Target, a DUF2188 domain-containing protein from Stenotrophomonas: MLIRVQNEQRHWRVLHPQKTETVSFHEGTAAFDFADALARDLHARTGQACAVRVETPDSYVDTVRYG

Starting binder, a nanobody (VHH): EVQLVESGGGLVQAGGSLRLSCAASGFTLDDDTMYWYRQAPGKQRVVVASILKNGPPFYSNSVKGRFTISRDNAKNTVYLQMNSLKPEDTAVYYCARFDVNSKPFSQHWGQGTQVTVSS

Backbone model:
Amino acid sequence: MLIRVQNEQRHWRVLHPQKTETVSFHEGTAAFDFADALARDLHARTGQACAVRVETPDSYVDTVRYG
Amino acid sequence: EVQLVESGGGLVQAGGSLRLSCAASGFTLDDDTMYWYRQAPGKQRVVVASILKNGPPFYSNSVKGRFTISRDNAKNTVYLQMNSLKPEDTAVYYCARFDVNSKPFSQHWGQGTQVTVSS
């Protein structure tokens, strides 16, 4: 399962892999910490490997991975 | 310039202990979440422990109860105390930090330290 953290200018969104609603943040650290906690929770509840990807319009980087 | 340097790895018999260190420079440790990862041969790099500024540390289920993450802000260093080591713990261990506020986004990794647990 992949949690996506998107940055465009000063706006940050966290996208849940199984939901259409997003959670918005003004700071990247807050968005990343939320996504990290979500990945840990999803891994604990489903047993599936969970990762967080941080995206900008031009690129992405894979960060944390649980399982 | 951010640098992370791991040390303390080595060869140890099953049931033994090792303490890994991650010396950080170029940033102040006390505001960041720091991670210990491991990468076993042929596997992906996965988080085994993390330490937040505020809140309890995280441990993966495979190491919970055996490993303890800690930090010494005065020395700008993160530690991983590994007890009751098993052959399955054999891996290269990395410390890591992610700076989501940098442009471009940056991630910082140490060079890794090898831990080998013999049966």
């Amino acid at each position: 399962m992949l949690i996506r953290v998107q940055n465009e200018q000063r706006h940050w969104r966290v996208l849940h892999p199984q939901k259409t609603e997003t959670v918005s943040f003004h700071e990247g650290t807050a968005a990343f910490d939320f996504a990290d906690a979500l990945a840990r929770d999803l891994h604990a509840r489903t047993g599936q490997a969970c990762a967080v990807r941080v995206e900008t319009p031009d690129s992405y980087v894979d960060t944390v991975r649980y399982g | 310039e951010v640098q992370l340097v791991e040390s303390g790895g080595g060869l140890v018999q099953a049931g033994g202990s090792l303490r890994l260190s991650c010396a950080a420079s170029g940033f102040t440790l006390d505001d960041d979440t720091m991670y210990w990862y491991r990468q076993a041969p042929g596997k992906q790099r996965v988080v085994v422990a993390s330490i937040l500024k505020n809140g309890p540390p995280f441990y993966s289920n495979s190491v919970k109860g055996r490993f303890t993450i800690s930090r010494d802000n005065a020395k700008n260093t993160v530690y991983l105390q590994m007890n009751s080591l098993k052959p399955e713990d054999t891996a290269v261990y990395y410390c890591a930090r992610f700076d989501v506020n940098s442009k471009p986004f940056s991630q910082h990794w140490g060079q890794g330290t090898q831990v080998t647990v013999s049966s």

The site combined a helical face of the target (including Gly28, Phe32, Asp36 and Arg40) with neighbouring strands (including Val54 and Val61 to Tyr66). The binder's framework lay along target Thr63 to Tyr66, CDR1 met target Asp36, CDR2 met target Arg40, and CDR3 covered a largely hydrophobic patch between helix and strands. Numbering is sequential along each chain and follows no antibody scheme. All structures and effects on binding came from computational prediction, not measurement.

## Mutant 1: F58R

In the starting design, which served as the first template, CDR2 residue Phe58 rested against target Arg40 and Tyr66. The predicted outcome of F58R for engagement of the target was a loss. The mutant could not be placed reliably, perhaps because it traded aromatic packing for a positive charge beside target Arg40.

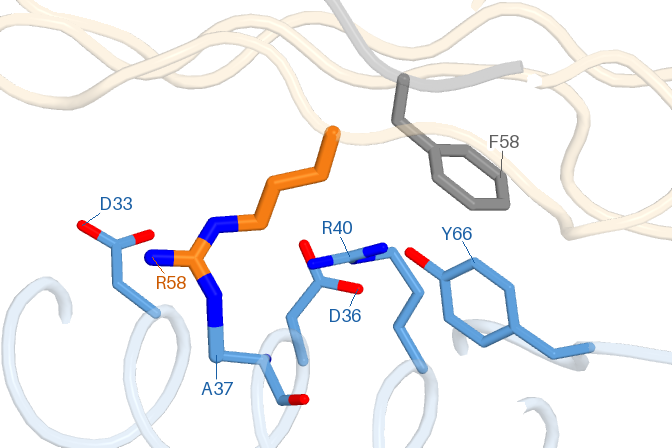
F58R, with the old side chain in gray, the new one in orange, and target residues including Asp36, Arg40 and Tyr66 in blue. Each close-up shows one of several predicted models, with close polar atoms joined by dashes; the discussion ignores those that don't recur across predictions.

## Mutant 2: F58L

Leucine replaced the same ring next to target Arg40 and Tyr66. This change was predicted to disfavor binding. No dependable binding geometry emerged, suggesting that hydrophobicity alone could not substitute for a flat aromatic face.

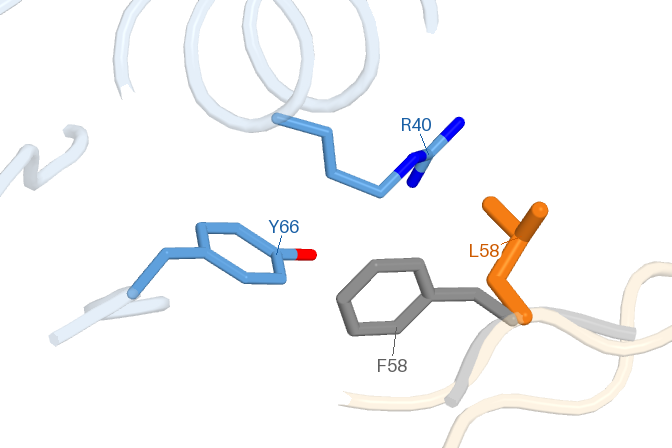
F58L superimposed on the template's pose, with target Arg40 and Tyr66.

## Mutant 3: V100F

Val100 in CDR3 touched target Gly28 and Phe32. Predicted binding after V100F improved, and this mutant became the template. Phe100 kept both contacts and added target Trp12, Val54 and Thr63, probably filling space between helix and strands that valine left empty. Binder Phe105 shifted from target Val61 and Thr63 toward Asn7, Trp12 and Thr56, while binder Phe98 lost target Val64.

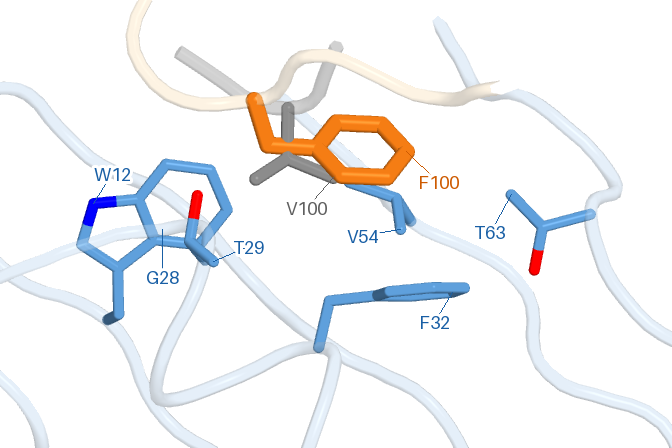
V100F among target Trp12, Gly28, Phe32, Val54 and Thr63.

## Mutant 4: F58V

Binder Phe58, still against target Arg40 and Tyr66, was shortened to valine. The computed outcome was a loss of engagement. Val58 retained target Arg40 but was apparently too short to reach Tyr66.

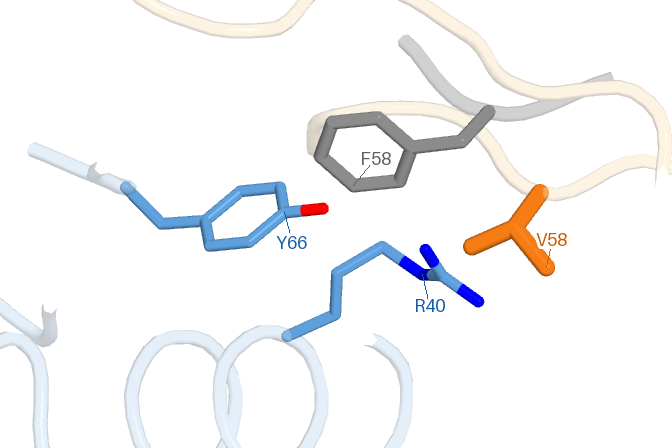
F58V beside target Arg40 and Tyr66.

## Mutant 5: F58L

Leucine again replaced the ring contacting target Arg40 and Tyr66, now in the template carrying Phe100. The change was predicted to disfavor binding strongly. The complex could not be modelled with confidence, so the added CDR3 packing did not appear to make the CDR2 ring dispensable.

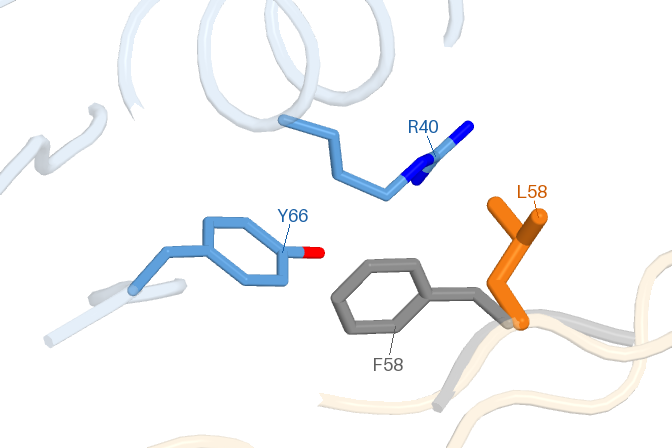
F58L overlaid on the template's pose, near target Arg40 and Tyr66.

## Mutant 6: F100Y

This change added a hydroxyl to binder Phe100, which contacted target Trp12, Gly28, Phe32, Val54 and Thr63. Modelled binding deteriorated. Tyr100 kept all of these except Trp12, and binder Gln107 gained a hydrogen bond to the backbone of target Asp62. The polar hydroxyl may have been poorly accommodated in the mostly nonpolar pocket.

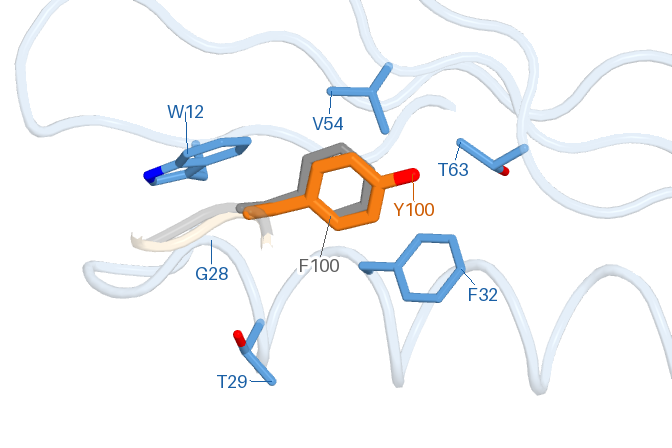
F100Y with target Trp12, Gly28, Phe32, Val54 and Thr63.

## Mutant 7: G55D

Gly55 in CDR2 had no persistent contact with the target. The predicted outcome of G55D was an improvement, and the change joined V100F in the template. Asp55 made no lasting contact either, so the interface did not explain the gain. Replacing a flexible glycine might have steadied the loop.

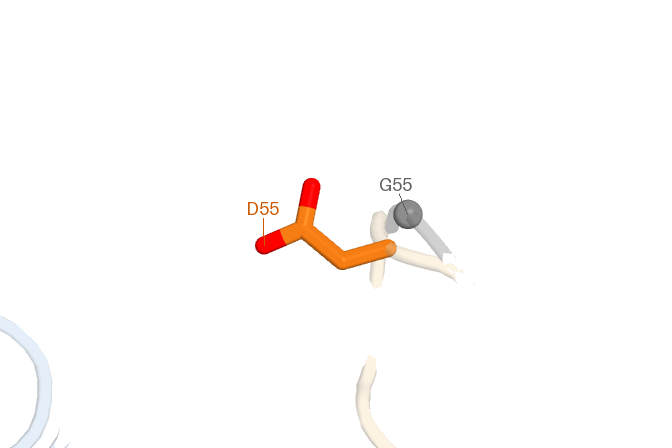
G55D, with no target residue near enough to be drawn.

## Mutant 8: F100V

Binder Phe100, which bridged target Gly28 and Phe32 to Trp12, Val54 and Thr63, was returned to valine. The reversal strongly disfavored predicted binding. Val100 reached only the target's helical Gly28, Thr29 and Phe32. Binder Phe105 moved from target Asn7 and Trp12 back to Val61 and Thr63, and binder Tyr37 lost target Val64. This roughly mirrored mutant 3, supporting a role for the ring in spanning the pocket.

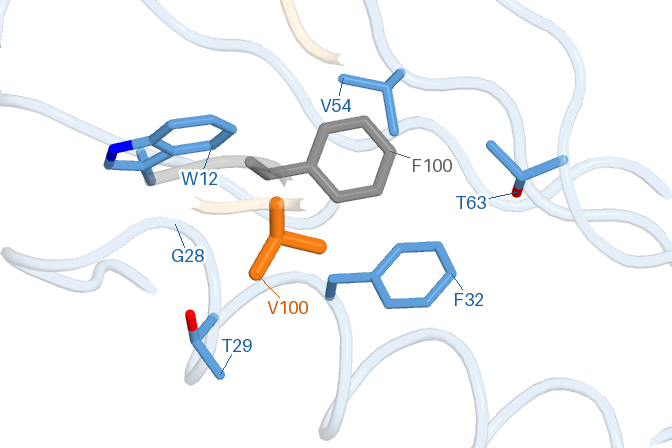
F100V among target Trp12, Gly28, Thr29, Phe32, Val54 and Thr63.

## Mutant 9: Y35S + N101D + F105I

Tyr35 in CDR1 hydrogen-bonded to target Asp36 and touched Val64. In CDR3, Asn101 hydrogen-bonded to target Gly28 and Thr29, and Phe105 lay against target Asn7, Trp12 and Thr56. Computed binding after the three changes deteriorated sharply, and no reliable pose was obtained. Serine was probably too short to reach target Asp36, but the loss could not be assigned to any one change.

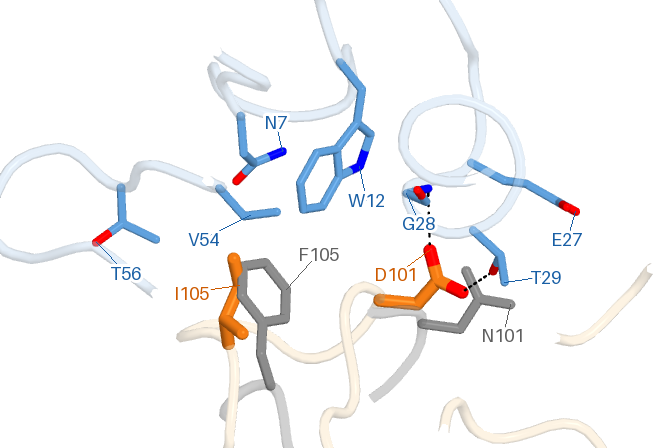
F105I and N101D with target Asn7, Trp12, Glu27, Gly28, Thr29 and Thr56.

## Mutant 10: P56K + N101T + F105V

Pro56 in CDR2 had no stable target contact, whereas binder Asn101 bonded to target Gly28 and Thr29, and binder Phe105 met target Asn7, Trp12 and Thr56. The predicted outcome was an improvement, and all three changes entered the template.

Neither Lys56 nor Thr101 engaged the target consistently, while Val105 settled against target Val54 and Val61. Binder Pro104 gained target Thr56, and binder Phe100 exchanged target Thr63 for Thr29. A compact valine may have seated the loop better on the strands, although its contribution was not isolated. The Asn101 hydrogen bonds were dispensable in this combination.

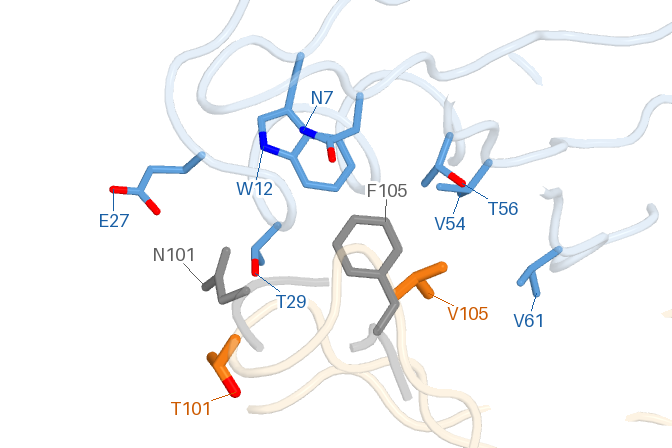
F105V and N101T with target Trp12, Thr29, Val54, Thr56 and Val61.

## Mutant 11: F100M + P104Y + Q107Y

In CDR3, Phe100 contacted target Trp12, Gly28, Thr29, Phe32 and Val54, Pro104 rested on target Thr56, and Gln107 grazed target Val61 and Asp62. Together, the changes were predicted to disfavor binding strongly. Met100 lost target Trp12, Tyr104 held no steady contact, and Tyr107 leaned on target Val61. Poorer pocket filling or the loss of proline's rigidity may have contributed, but the effects could not be separated.

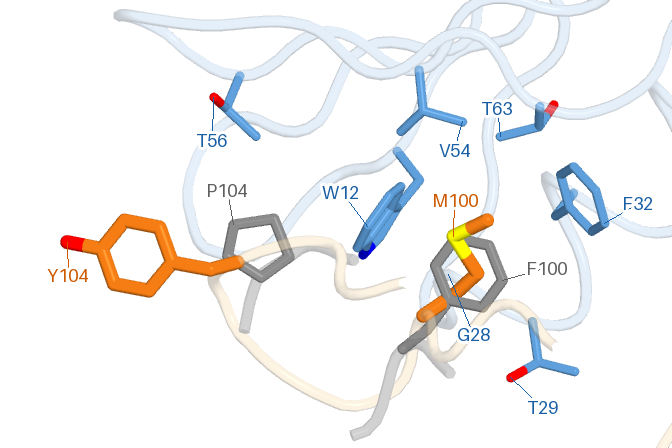
F100M and P104Y with target Trp12, Phe32, Val54 and Thr56.

## Mutant 12: Q107L

Binder Gln107, only lightly in contact with target Val61 and Asp62, was changed alone. Predicted binding deteriorated markedly. Leu107 made no persistent contact, binder Pro104 lost target Thr56, and binder Val105 lost target Val61. Glutamine may therefore have acted indirectly, by helping to position the preceding loop.

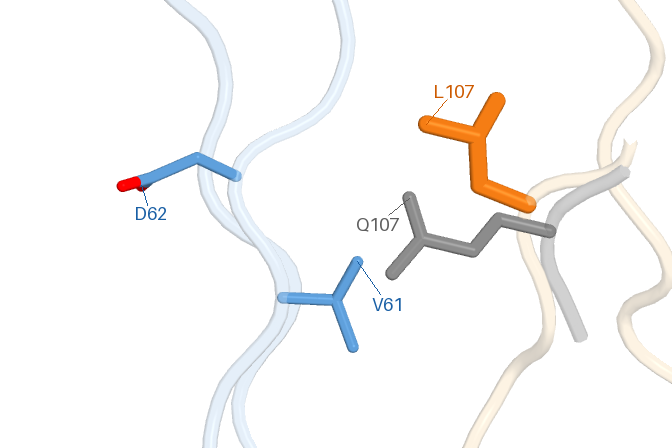
Q107L near target Val61 and Asp62.

## Mutant 13: Q107M

Methionine, unbranched and similar in length, replaced the same glutamine at the edge of target Val61 and Asp62. The computed outcome was a large loss. Met107 only brushed target Val61, Asp62 and Thr63, while binder Pro104 left target Thr56 and binder Val105 left target Val54 and Val61. Taken with the leucine result, this suggested that the loop depended on the polar amide more than on side-chain length.

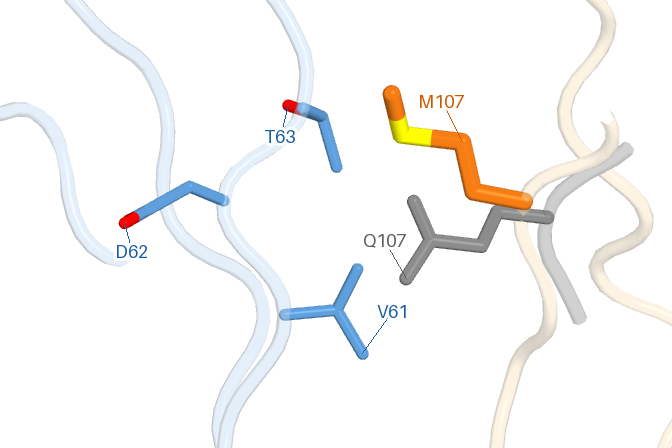
Q107M near target Val61, Asp62 and Thr63.

## Mutant 14: F58M

Binder Phe58, lying against target Arg40 and Tyr66, was exchanged for methionine. The change was expected to disfavor binding strongly, and the mutant had no well-defined placement. A flexible chain apparently could not reproduce the ring's packing against arginine and tyrosine.

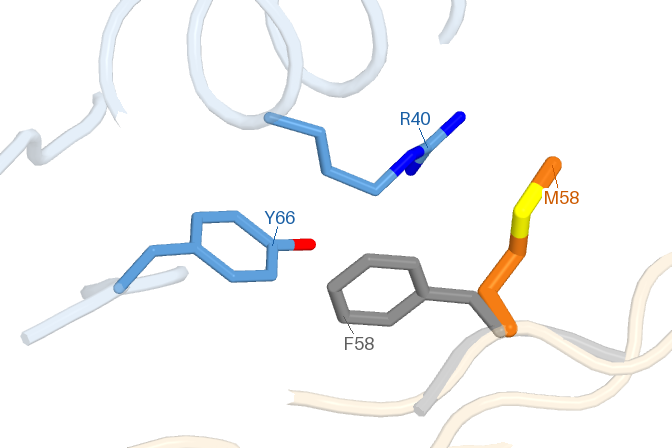
F58M superimposed on the template's pose, with target Arg40 and Tyr66.

## Mutant 15: Y35N + F100M + P104Q

Binder Tyr35 bonded to target Asp36, binder Phe100 filled the pocket lined by target Trp12 and Phe32, and binder Pro104 touched target Thr56. Modelled binding after these changes deteriorated greatly. No trustworthy pose remained to show which mattered most, though removing two aromatic side chains at once plausibly cost too much packing.

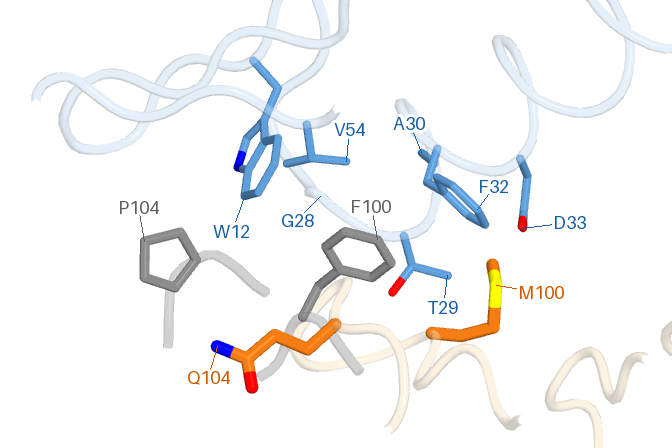
F100M and P104Q overlaid on the template's pose, with target Trp12, Gly28, Phe32 and Val54.

## Mutant 16: D32Y + F58R + S106Y

Binder Asp32 (CDR1) and Ser106 (CDR3) had no steady target contacts, while Phe58 adjoined target Arg40 and Tyr66. The predicted outcome was a large loss. Neither new tyrosine engaged the target stably, and Arg58 lost target Tyr66 while staying against the like-charged Arg40. Binder Phe98 gained target Val64, and binder Pro104 lost target Thr56. Charge repulsion would agree with mutant 1, although the other changes may have contributed.

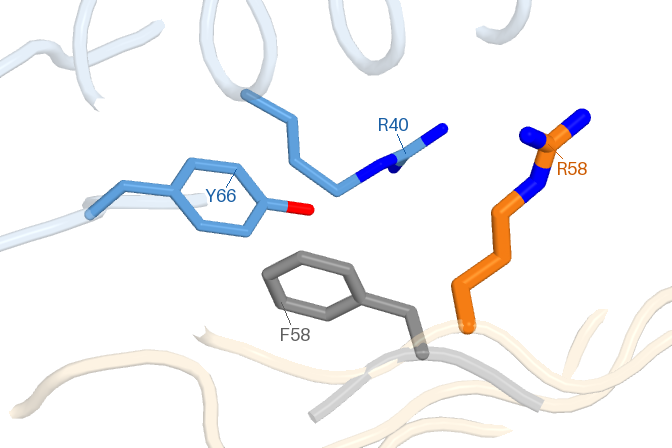
F58R beside target Arg40 and Tyr66.

## Final design and preferences of the site

Mutant 10 was the best design overall. It carried G55D + P56K + V100F + N101T + F105V and was predicted to bind far better than the starting design, with a confidently modelled interface.

Final sequence: EVQLVESGGGLVQAGGSLRLSCAASGFTLDDDTMYWYRQAPGKQRVVVASILKNDKPFYSNSVKGRFTISRDNAKNTVYLQMNSLKPEDTAVYYCARFDFTSKPVSQHWGQGTQVTVSS

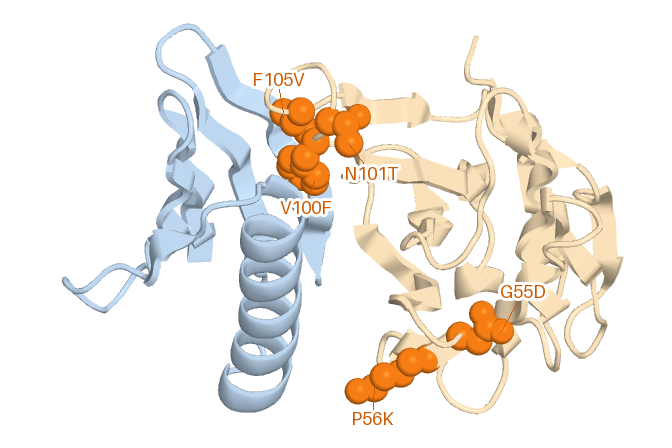
The final complex, with the target in pale blue, the binder in pale orange and the side chains that differ from the start as orange spheres.

The predictions favored phenylalanine at two binder positions: 58, against target Arg40 and Tyr66, and 100, reaching from the target helix to Trp12 and Val54. They also favored Gln107, which seemed to keep binder Pro104 and Val105 on the target strands, and Asp55, for reasons the contacts did not reveal. Binder Lys56, Thr101 and Val105 were favored as a group.

The best model also retained binder Tyr35 bonded to target Asp36 and binder Phe98 against target Phe32 and Thr63. Framework residues Tyr37, Gln44, Val46 and Val47 held target Thr63 to Tyr66 through packing and hydrogen bonds. None of these binder positions was tested alone.

The predictions argued against aliphatic or positively charged side chains at binder position 58, valine or tyrosine at 100, and nonpolar replacements at 107. Small polar residues at 35, methionine at 100 and replacement of Pro104 also warranted caution, although each appeared only alongside other changes.